# A nanobody against a Physalacriaceae EF-hand protein

The target, an EF-hand domain-containing protein from Physalacriaceae (possibly one domain of it), offers a helical surface where glutamates lie among hydrophobic side chains. A binder has to cover the greasy parts without stranding the carboxylates, which are costly to strip of water.

Target sequence: MPARLLDEEGDITPEFEAALRVMFAKYASPSSNTLSRAQIQQYFLDTNGVPSPDSEIDEIMEFMDIDEDTGNLTFGGFMQIYQLQTENDEAETWKDLEKHGYNRDLQQN

Starting nanobody: QVQLVESGGGLVQPGGSLRLSCAASRSILGYIYMGWYRQAPGKERESVASHDIKGNTNYADSVKGRFTISRDNAKNTVYLQMNSLKPEDTAVYYCTTRALFDEESSWGQGTQVTVSS

Co-folded model of the target and the binder:
Amino acid sequence: MPARLLDEEGDITPEFEAALRVMFAKYASPSSNTLSRAQIQQYFLDTNGVPSPDSEIDEIMEFMDIDEDTGNLTFGGFMQIYQLQTENDEAETWKDLEKHGYNRDLQQN
Amino acid sequence: QVQLVESGGGLVQPGGSLRLSCAASRSILGYIYMGWYRQAPGKERESVASHDIKGNTNYADSVKGRFTISRDNAKNTVYLQMNSLKPEDTAVYYCTTRALFDEESSWGQGTQVTVSS
Repeated sequence: MPARLLDEEGDITPEFEAALRVMFAKYASPSSNTLSRAQIQQYFLDTNGVPSPDSEIDEIMEFMDIDEDTGNLTFGGFMQIYQLQTENDEAETWKDLEKHGYNRDLQQN
Repeated sequence: QVQLVESGGGLVQPGGSLRLSCAASRSILGYIYMGWYRQAPGKERESVASHDIKGNTNYADSVKGRFTISRDNAKNTVYLQMNSLKPEDTAVYYCTTRALFDEESSWGQGTQVTVSS
């Protein structure tokens, strides 16, 4: 049936990671491979149709993996957001994946 | 909605030990923060011990070296090992969690710890 997003230990599967890397790369600064606050907001605007509240971005910056040199979100931090979301509401994660062109087999059209 | 159920409280003599458990109704892998707070009569609720998603553990100065927070992800349970208990540790102990983007933490109903001779 649908591709598996998390393994039995709750870790992101290789297939899900590959999709997330493509999604991240669309927004990340090429030189740093990180997302600034503005780039995170653009990601959420494109993905959800609305920007996220500043308080949610603040939580990302507080709790997720951040590059110390730039203060920006790493790909590891981006995966952490999706691991947490998927544990709590996998259907929401599938909505995000579909918005970015992925089918239930985690393949792009 | 997540349910948190604390257990393991009771009456203990000074110098004794207790182990508190907090069983969650959902996977604890989905939370950015899990911790223990306590509230003594007439006092405000205070943080005792916490573990966050970054792997940091934090303890109130008054319990450092005596209390240890731990977790068992397979059982969706967080523990507080309390050693060398003192009368000032008497309080209702609450387990709490917070998920990413939640405005409010989830709380258990609490378990009473009483340290008295």

Numbering runs sequentially along each chain rather than by an antibody scheme. All structures here are computed, and every statement about binding rests on a prediction for the interface, with nothing measured. A script picks each swap and applies it to the parent, the best design so far.

## CDR3 and CDR1 along the helices

The first design carries F101I. The binder's F101, in CDR3, packs against target E56 and I60 and makes a backbone hydrogen bond to E59. With isoleucine, the binder is predicted to bind far less avidly than the parent. No reliable pose emerges, and the parent stays. A shorter, branched side chain probably cannot replace the ring's broad face.

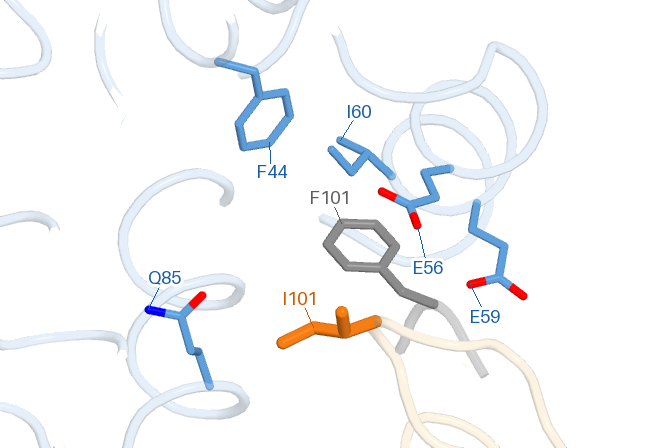
F101I laid onto the parent's pose near target E56, E59 and I60, with the old side chain gray, the new one orange and target residues blue. These views use one predicted model apiece and draw its polar contacts as dashes; the text follows the consensus of the predictions, so the two can differ.

L29F changes a CDR1 leucine that rests against target E87. The swap sharply decreases predicted affinity and leaves the complex without a dependable model. The rigid ring may be too bulky for this spot.

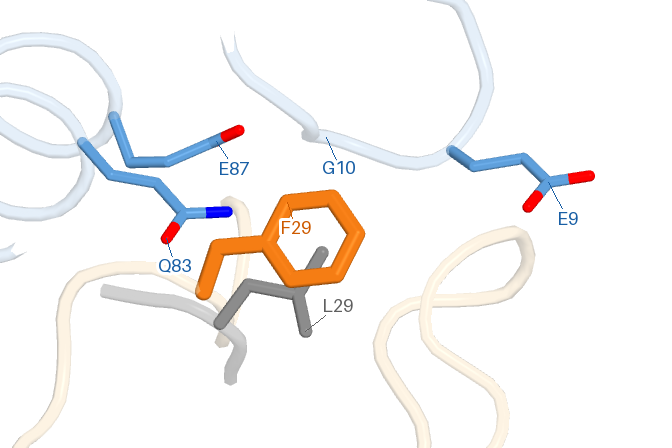
L29F with target E9, G10, Q83 and E87.

G30R adds a long cation at a CDR1 glycine whose backbone hydrogen-bonds to target N88. The variant is expected to fall far short of the parent, and its placement is uncertain. Arginine might suit an acidic target in general, but there is probably little room for it here.

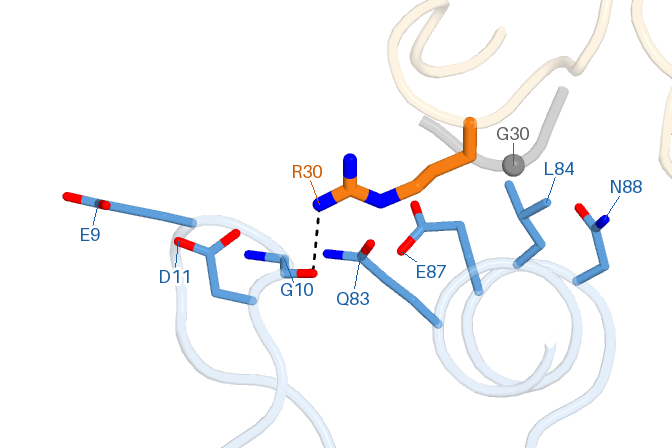
G30R with target D11, L84, E87 and N88.

D102S replaces a CDR3 aspartate that only grazes target E59. This binder should bind much less avidly than the parent, and it finds no convincing pose. So faint a contact does not explain the loss; the aspartate may help shape the loop.

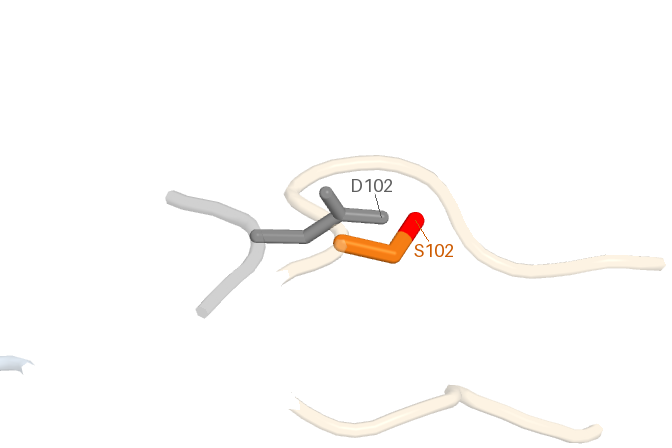
D102S, with no target residue close enough to draw.

L100Y alters the CDR3 leucine that lies against target E59, I81 and L84. The change greatly lowers computed affinity, leaving no trustworthy arrangement of the chains. Tyrosine is longer and ends in a hydroxyl, likely a poor match for a snug, largely aliphatic patch.

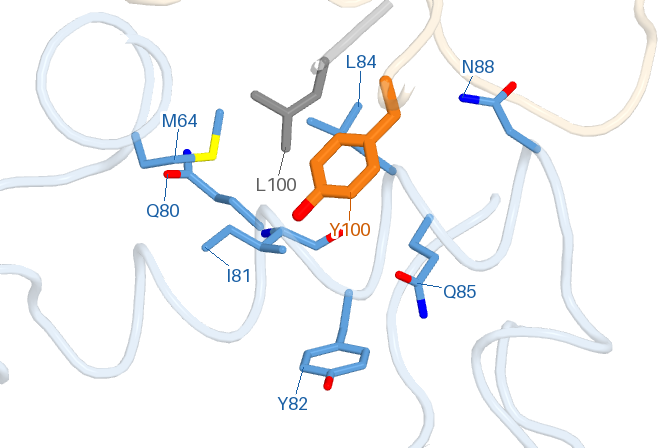
L100Y laid onto the parent's pose near target M64, I81, L84 and N88.

## Around target F63 and L84

I53L moves the branch point of a CDR2 side chain that packs against target F63 and L84. The variant is expected to fall short of the parent. Leucine keeps L84 and reaches M64 and Q80, but lets go of F63. Losing the aromatic partner appears to cost more than the new neighbours return.

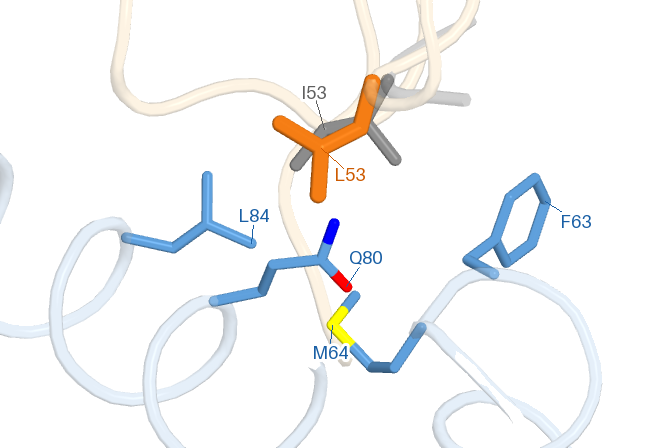
I53L with target F63, M64, Q80 and L84.

D52G removes the side chain of a CDR2 aspartate that brushes target F63. The binder is predicted to bind far less avidly than the parent, and cannot be placed with confidence. The aspartate may brace CDR2, which glycine would leave more flexible.

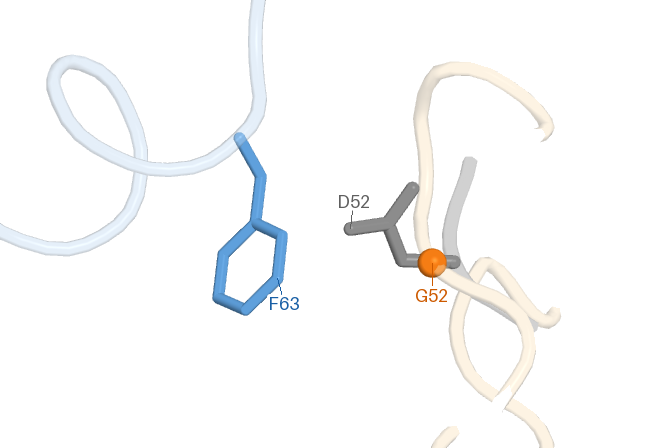
D52G laid onto the parent's pose beside target F63.

A99W puts the largest side chain on a CDR3 alanine that makes only glancing contact with target E59 and N88. Predicted affinity drops steeply, and no credible pose remains. Light contact need not mean spare room, and the indole may crowd the neighbouring loops.

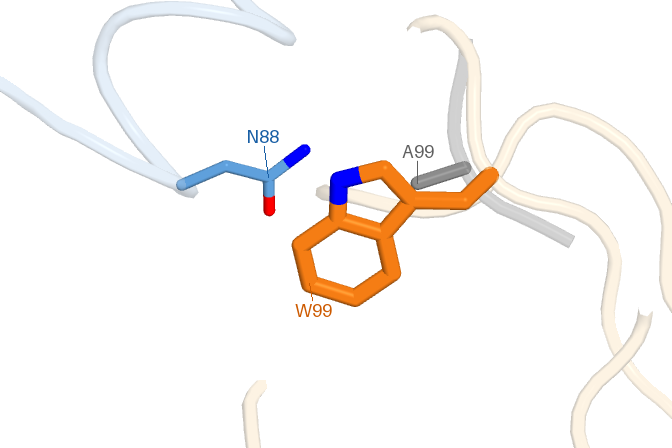
A99W near target N88.

I32M exchanges a CDR1 isoleucine that sits against target E59 and F63. Given methionine, the variant is expected to trail the parent by a wide margin, with no settled binding geometry. Both residues are hydrophobic, so isoleucine's compact, stiff shape is probably what matters.

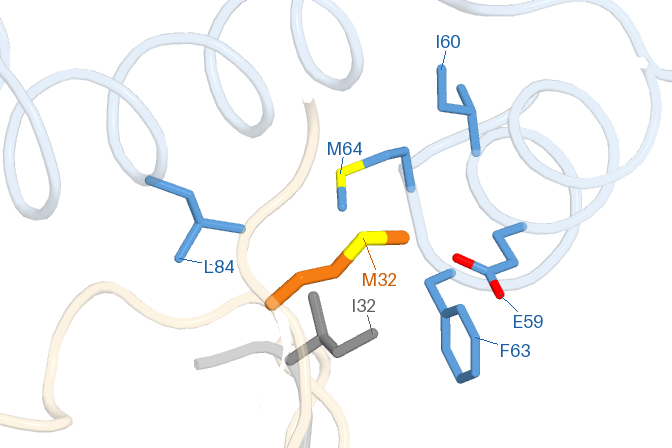
I32M with target E59, I60, F63, M64 and L84.

G30F returns to the glycine whose backbone bonds to target N88, this time with an aromatic ring. The binder should bind much less avidly than the parent, and its pose is unresolved. Since a charged and a nonpolar side chain fare alike, bulk is the likely problem.

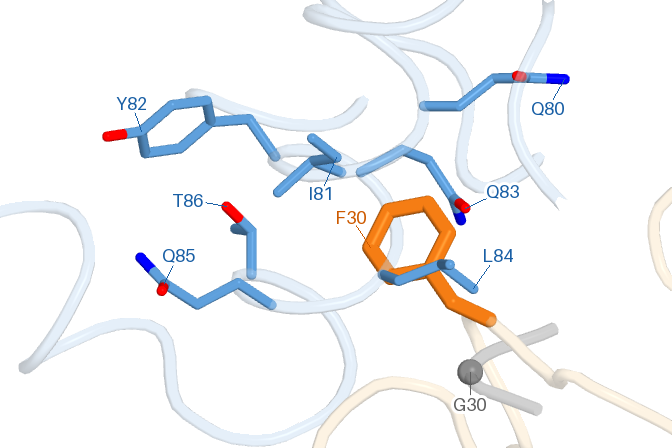
G30F laid onto the parent's pose near target Q80, Q83, L84 and Q85.

Y33I changes a CDR1 tyrosine that has no lasting contact with the target. The swap increases predicted affinity, and this design becomes the parent. I33 packs against target F63, joining the binder's I32 and I53 there. The smaller aliphatic side chain seems to fit against the ring in a way tyrosine does not.

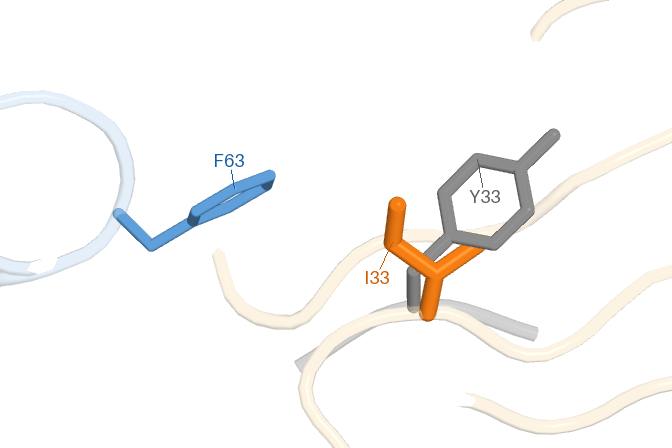
Y33I beside target F63.

D52L revisits the CDR2 aspartate, which in the new parent packs against target F63. The variant is expected to fall short of that parent. Leucine also touches F63, and the binder's K54 gains packing and a hydrogen bond to the backbone of target M64, so the contacts do not account for the decline. As with glycine, the missing carboxylate may matter to the loop itself.

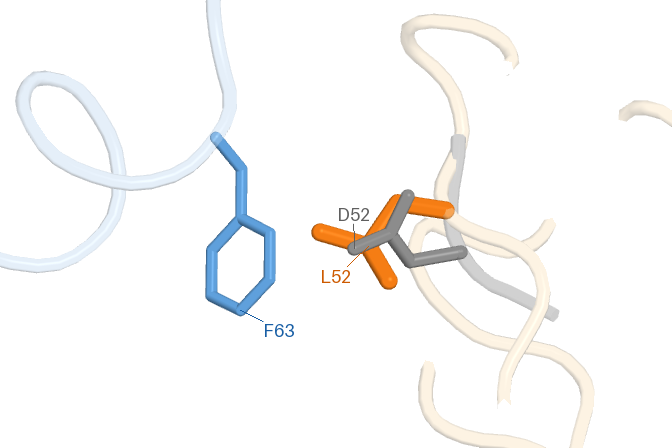
D52L beside target F63.

## CDR3 at the acidic helix

F101N puts a small amide in place of the ring that covers target E56 and I60 and bonds through its backbone to E59. The binder is predicted to bind far less avidly than the parent, and the model gives no firm pose. With isoleucine, this suggests that the position needs a large, flat surface, despite the acids nearby.

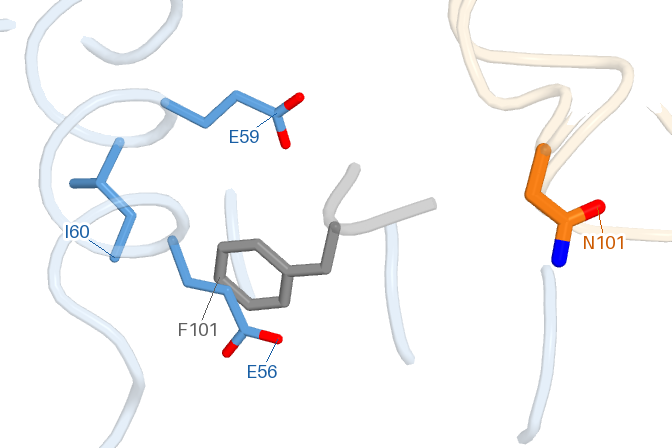
F101N laid onto the parent's pose near target E56, E59 and I60.

R98K exchanges the CDR3 cation that forms a salt bridge with target E59. The change raises computed affinity and is carried forward alongside Y33I. Lysine makes the same salt bridge, so the contacts alone do not explain the gain. Its slimmer tip may sit more easily between the chains.

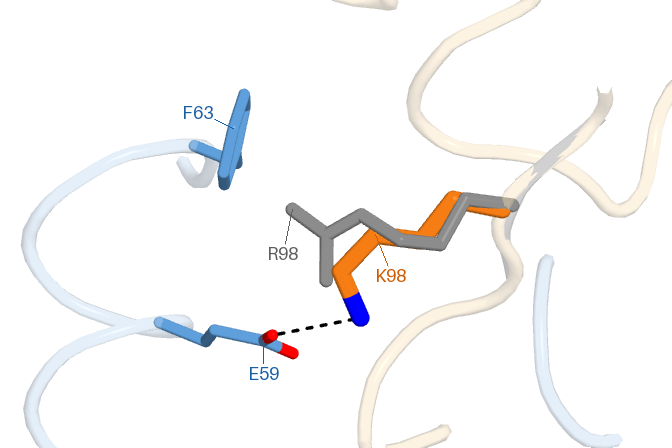
R98K with target E59 and F63.

## CDR1 beside target E87 and N88

L29S shrinks the leucine that leans on target E87 to a small polar residue. The variant is expected to bind more weakly than the parent. Serine only skims L84 and E87. Taken with the phenylalanine result, this points to a preference for a medium-sized nonpolar side chain.

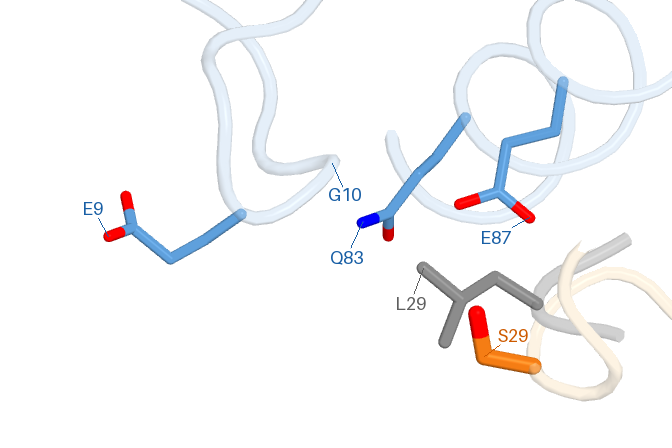
L29S with target E9, G10, Q83 and E87.

Y31F removes the hydroxyl from a CDR1 tyrosine in light contact with target L84 and N88. This binder should bind more avidly than the parent, and takes its place. F31 still does little more than brush L84, but the binder's R26 gains a hydrogen bond to N88. The benefit may be indirect, through a small adjustment of CDR1.

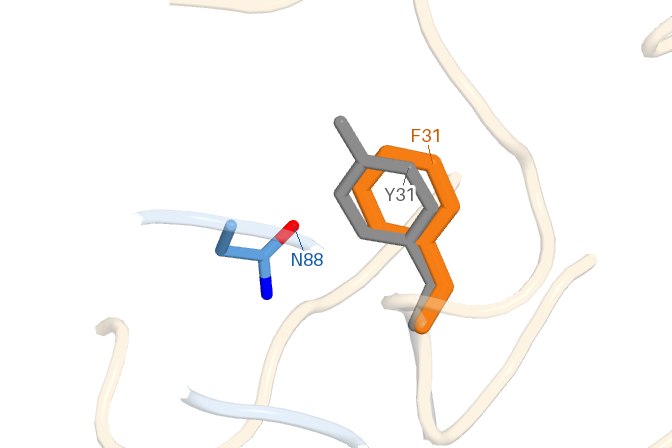
Y31F near target N88.

G30A adds just a methyl to the glycine that bonds to target N88. The swap decreases predicted affinity. Alanine keeps that backbone bond and packs against E87, while the binder's R26 gains a bond to the N88 backbone. Elsewhere, however, binder I53 loses target M64 and binder L100 loses its packing on target E59. Even a methyl seems to nudge the binder out of position, consistent with the heavier losses for arginine and phenylalanine.

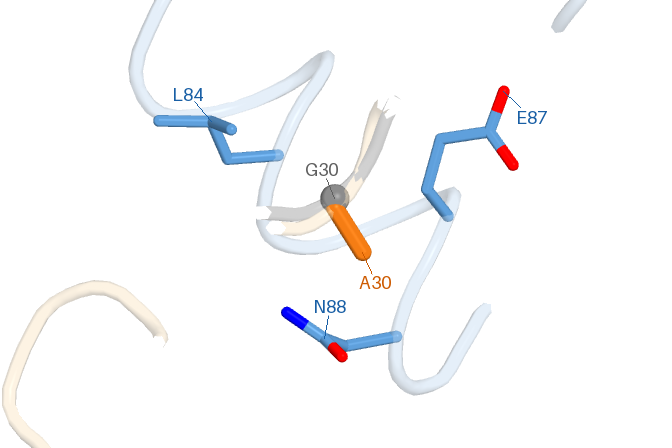
G30A with target L84, E87 and N88.

L29S comes up again, now in the parent containing F31, where the leucine still rests on target E87. The variant is expected to fall short of this parent too. Serine hydrogen-bonds to E87, but the binder loses the bonds from S27 to E87 and from G30 to N88, along with I53's contact with M64. Leucine's packing probably steadies the loop in a way that serine's bond cannot.

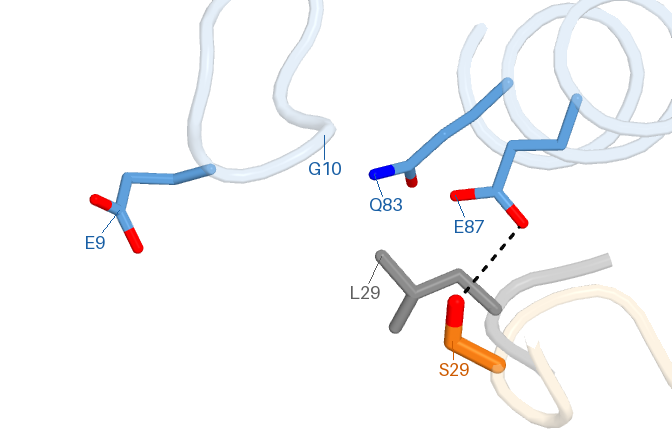
L29S in the F31 parent, with target E9, G10, Q83 and E87.

## The outer part of CDR2

N58D adds a negative charge at a CDR2 asparagine with no persistent target contact. The binder is predicted to bind about as avidly as the parent, which is retained. Aspartate makes no steady contact either, and is probably too far from the target's acids to matter.

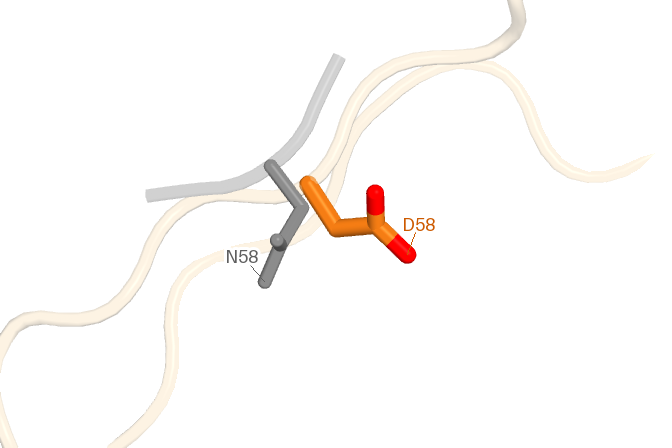
N58D, with no target residue close enough to draw.

## The assembled interface

The best design overall carries Y33I, R98K and Y31F. It is predicted to bind far better than the starting nanobody, and its interface is modelled with confidence.

Final nanobody: QVQLVESGGGLVQPGGSLRLSCAASRSILGFIIMGWYRQAPGKERESVASHDIKGNTNYADSVKGRFTISRDNAKNTVYLQMNSLKPEDTAVYYCTTKALFDEESSWGQGTQVTVSS

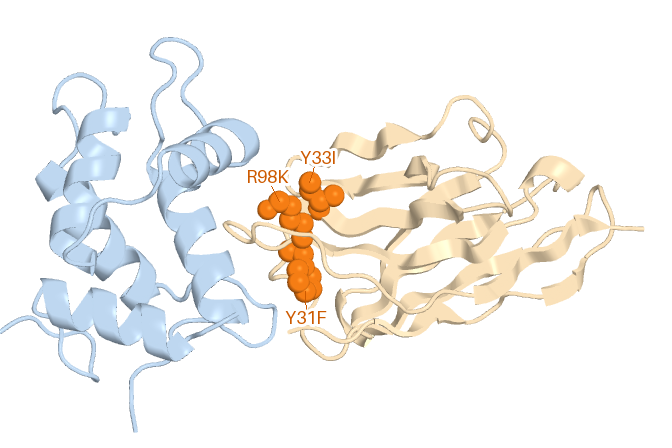
The whole final complex, with the target pale blue, the binder pale orange and the side chains that differ from the start as orange spheres.

The predictions favor a hydrophobic centre with polar contacts around it. Target F63 is best met by compact, branched side chains: the binder's I32, I33 and I53, the last also reaching M64 and L84. Binder K54 lies against F63 as well and bonds to the backbone of target E62. In CDR3, the models prefer leucine at 100 against target I81 and L84, phenylalanine at 101 over E56 and I60, and lysine over arginine at 98 to pair with E59.

At target E87 and N88, the favored CDR1 has leucine at 29, glycine at 30 and phenylalanine at 31, with hydrogen bonds from R26, S27 and the G30 backbone. The predictions argue against any side chain tried at 30, added bulk at 29, 99 or 100, smaller residues at 29 or 101, and even similar hydrophobic replacements at 32 or 53. They also favor keeping the binder's D52 and D102, whose modest contacts understate the computed cost of replacing them.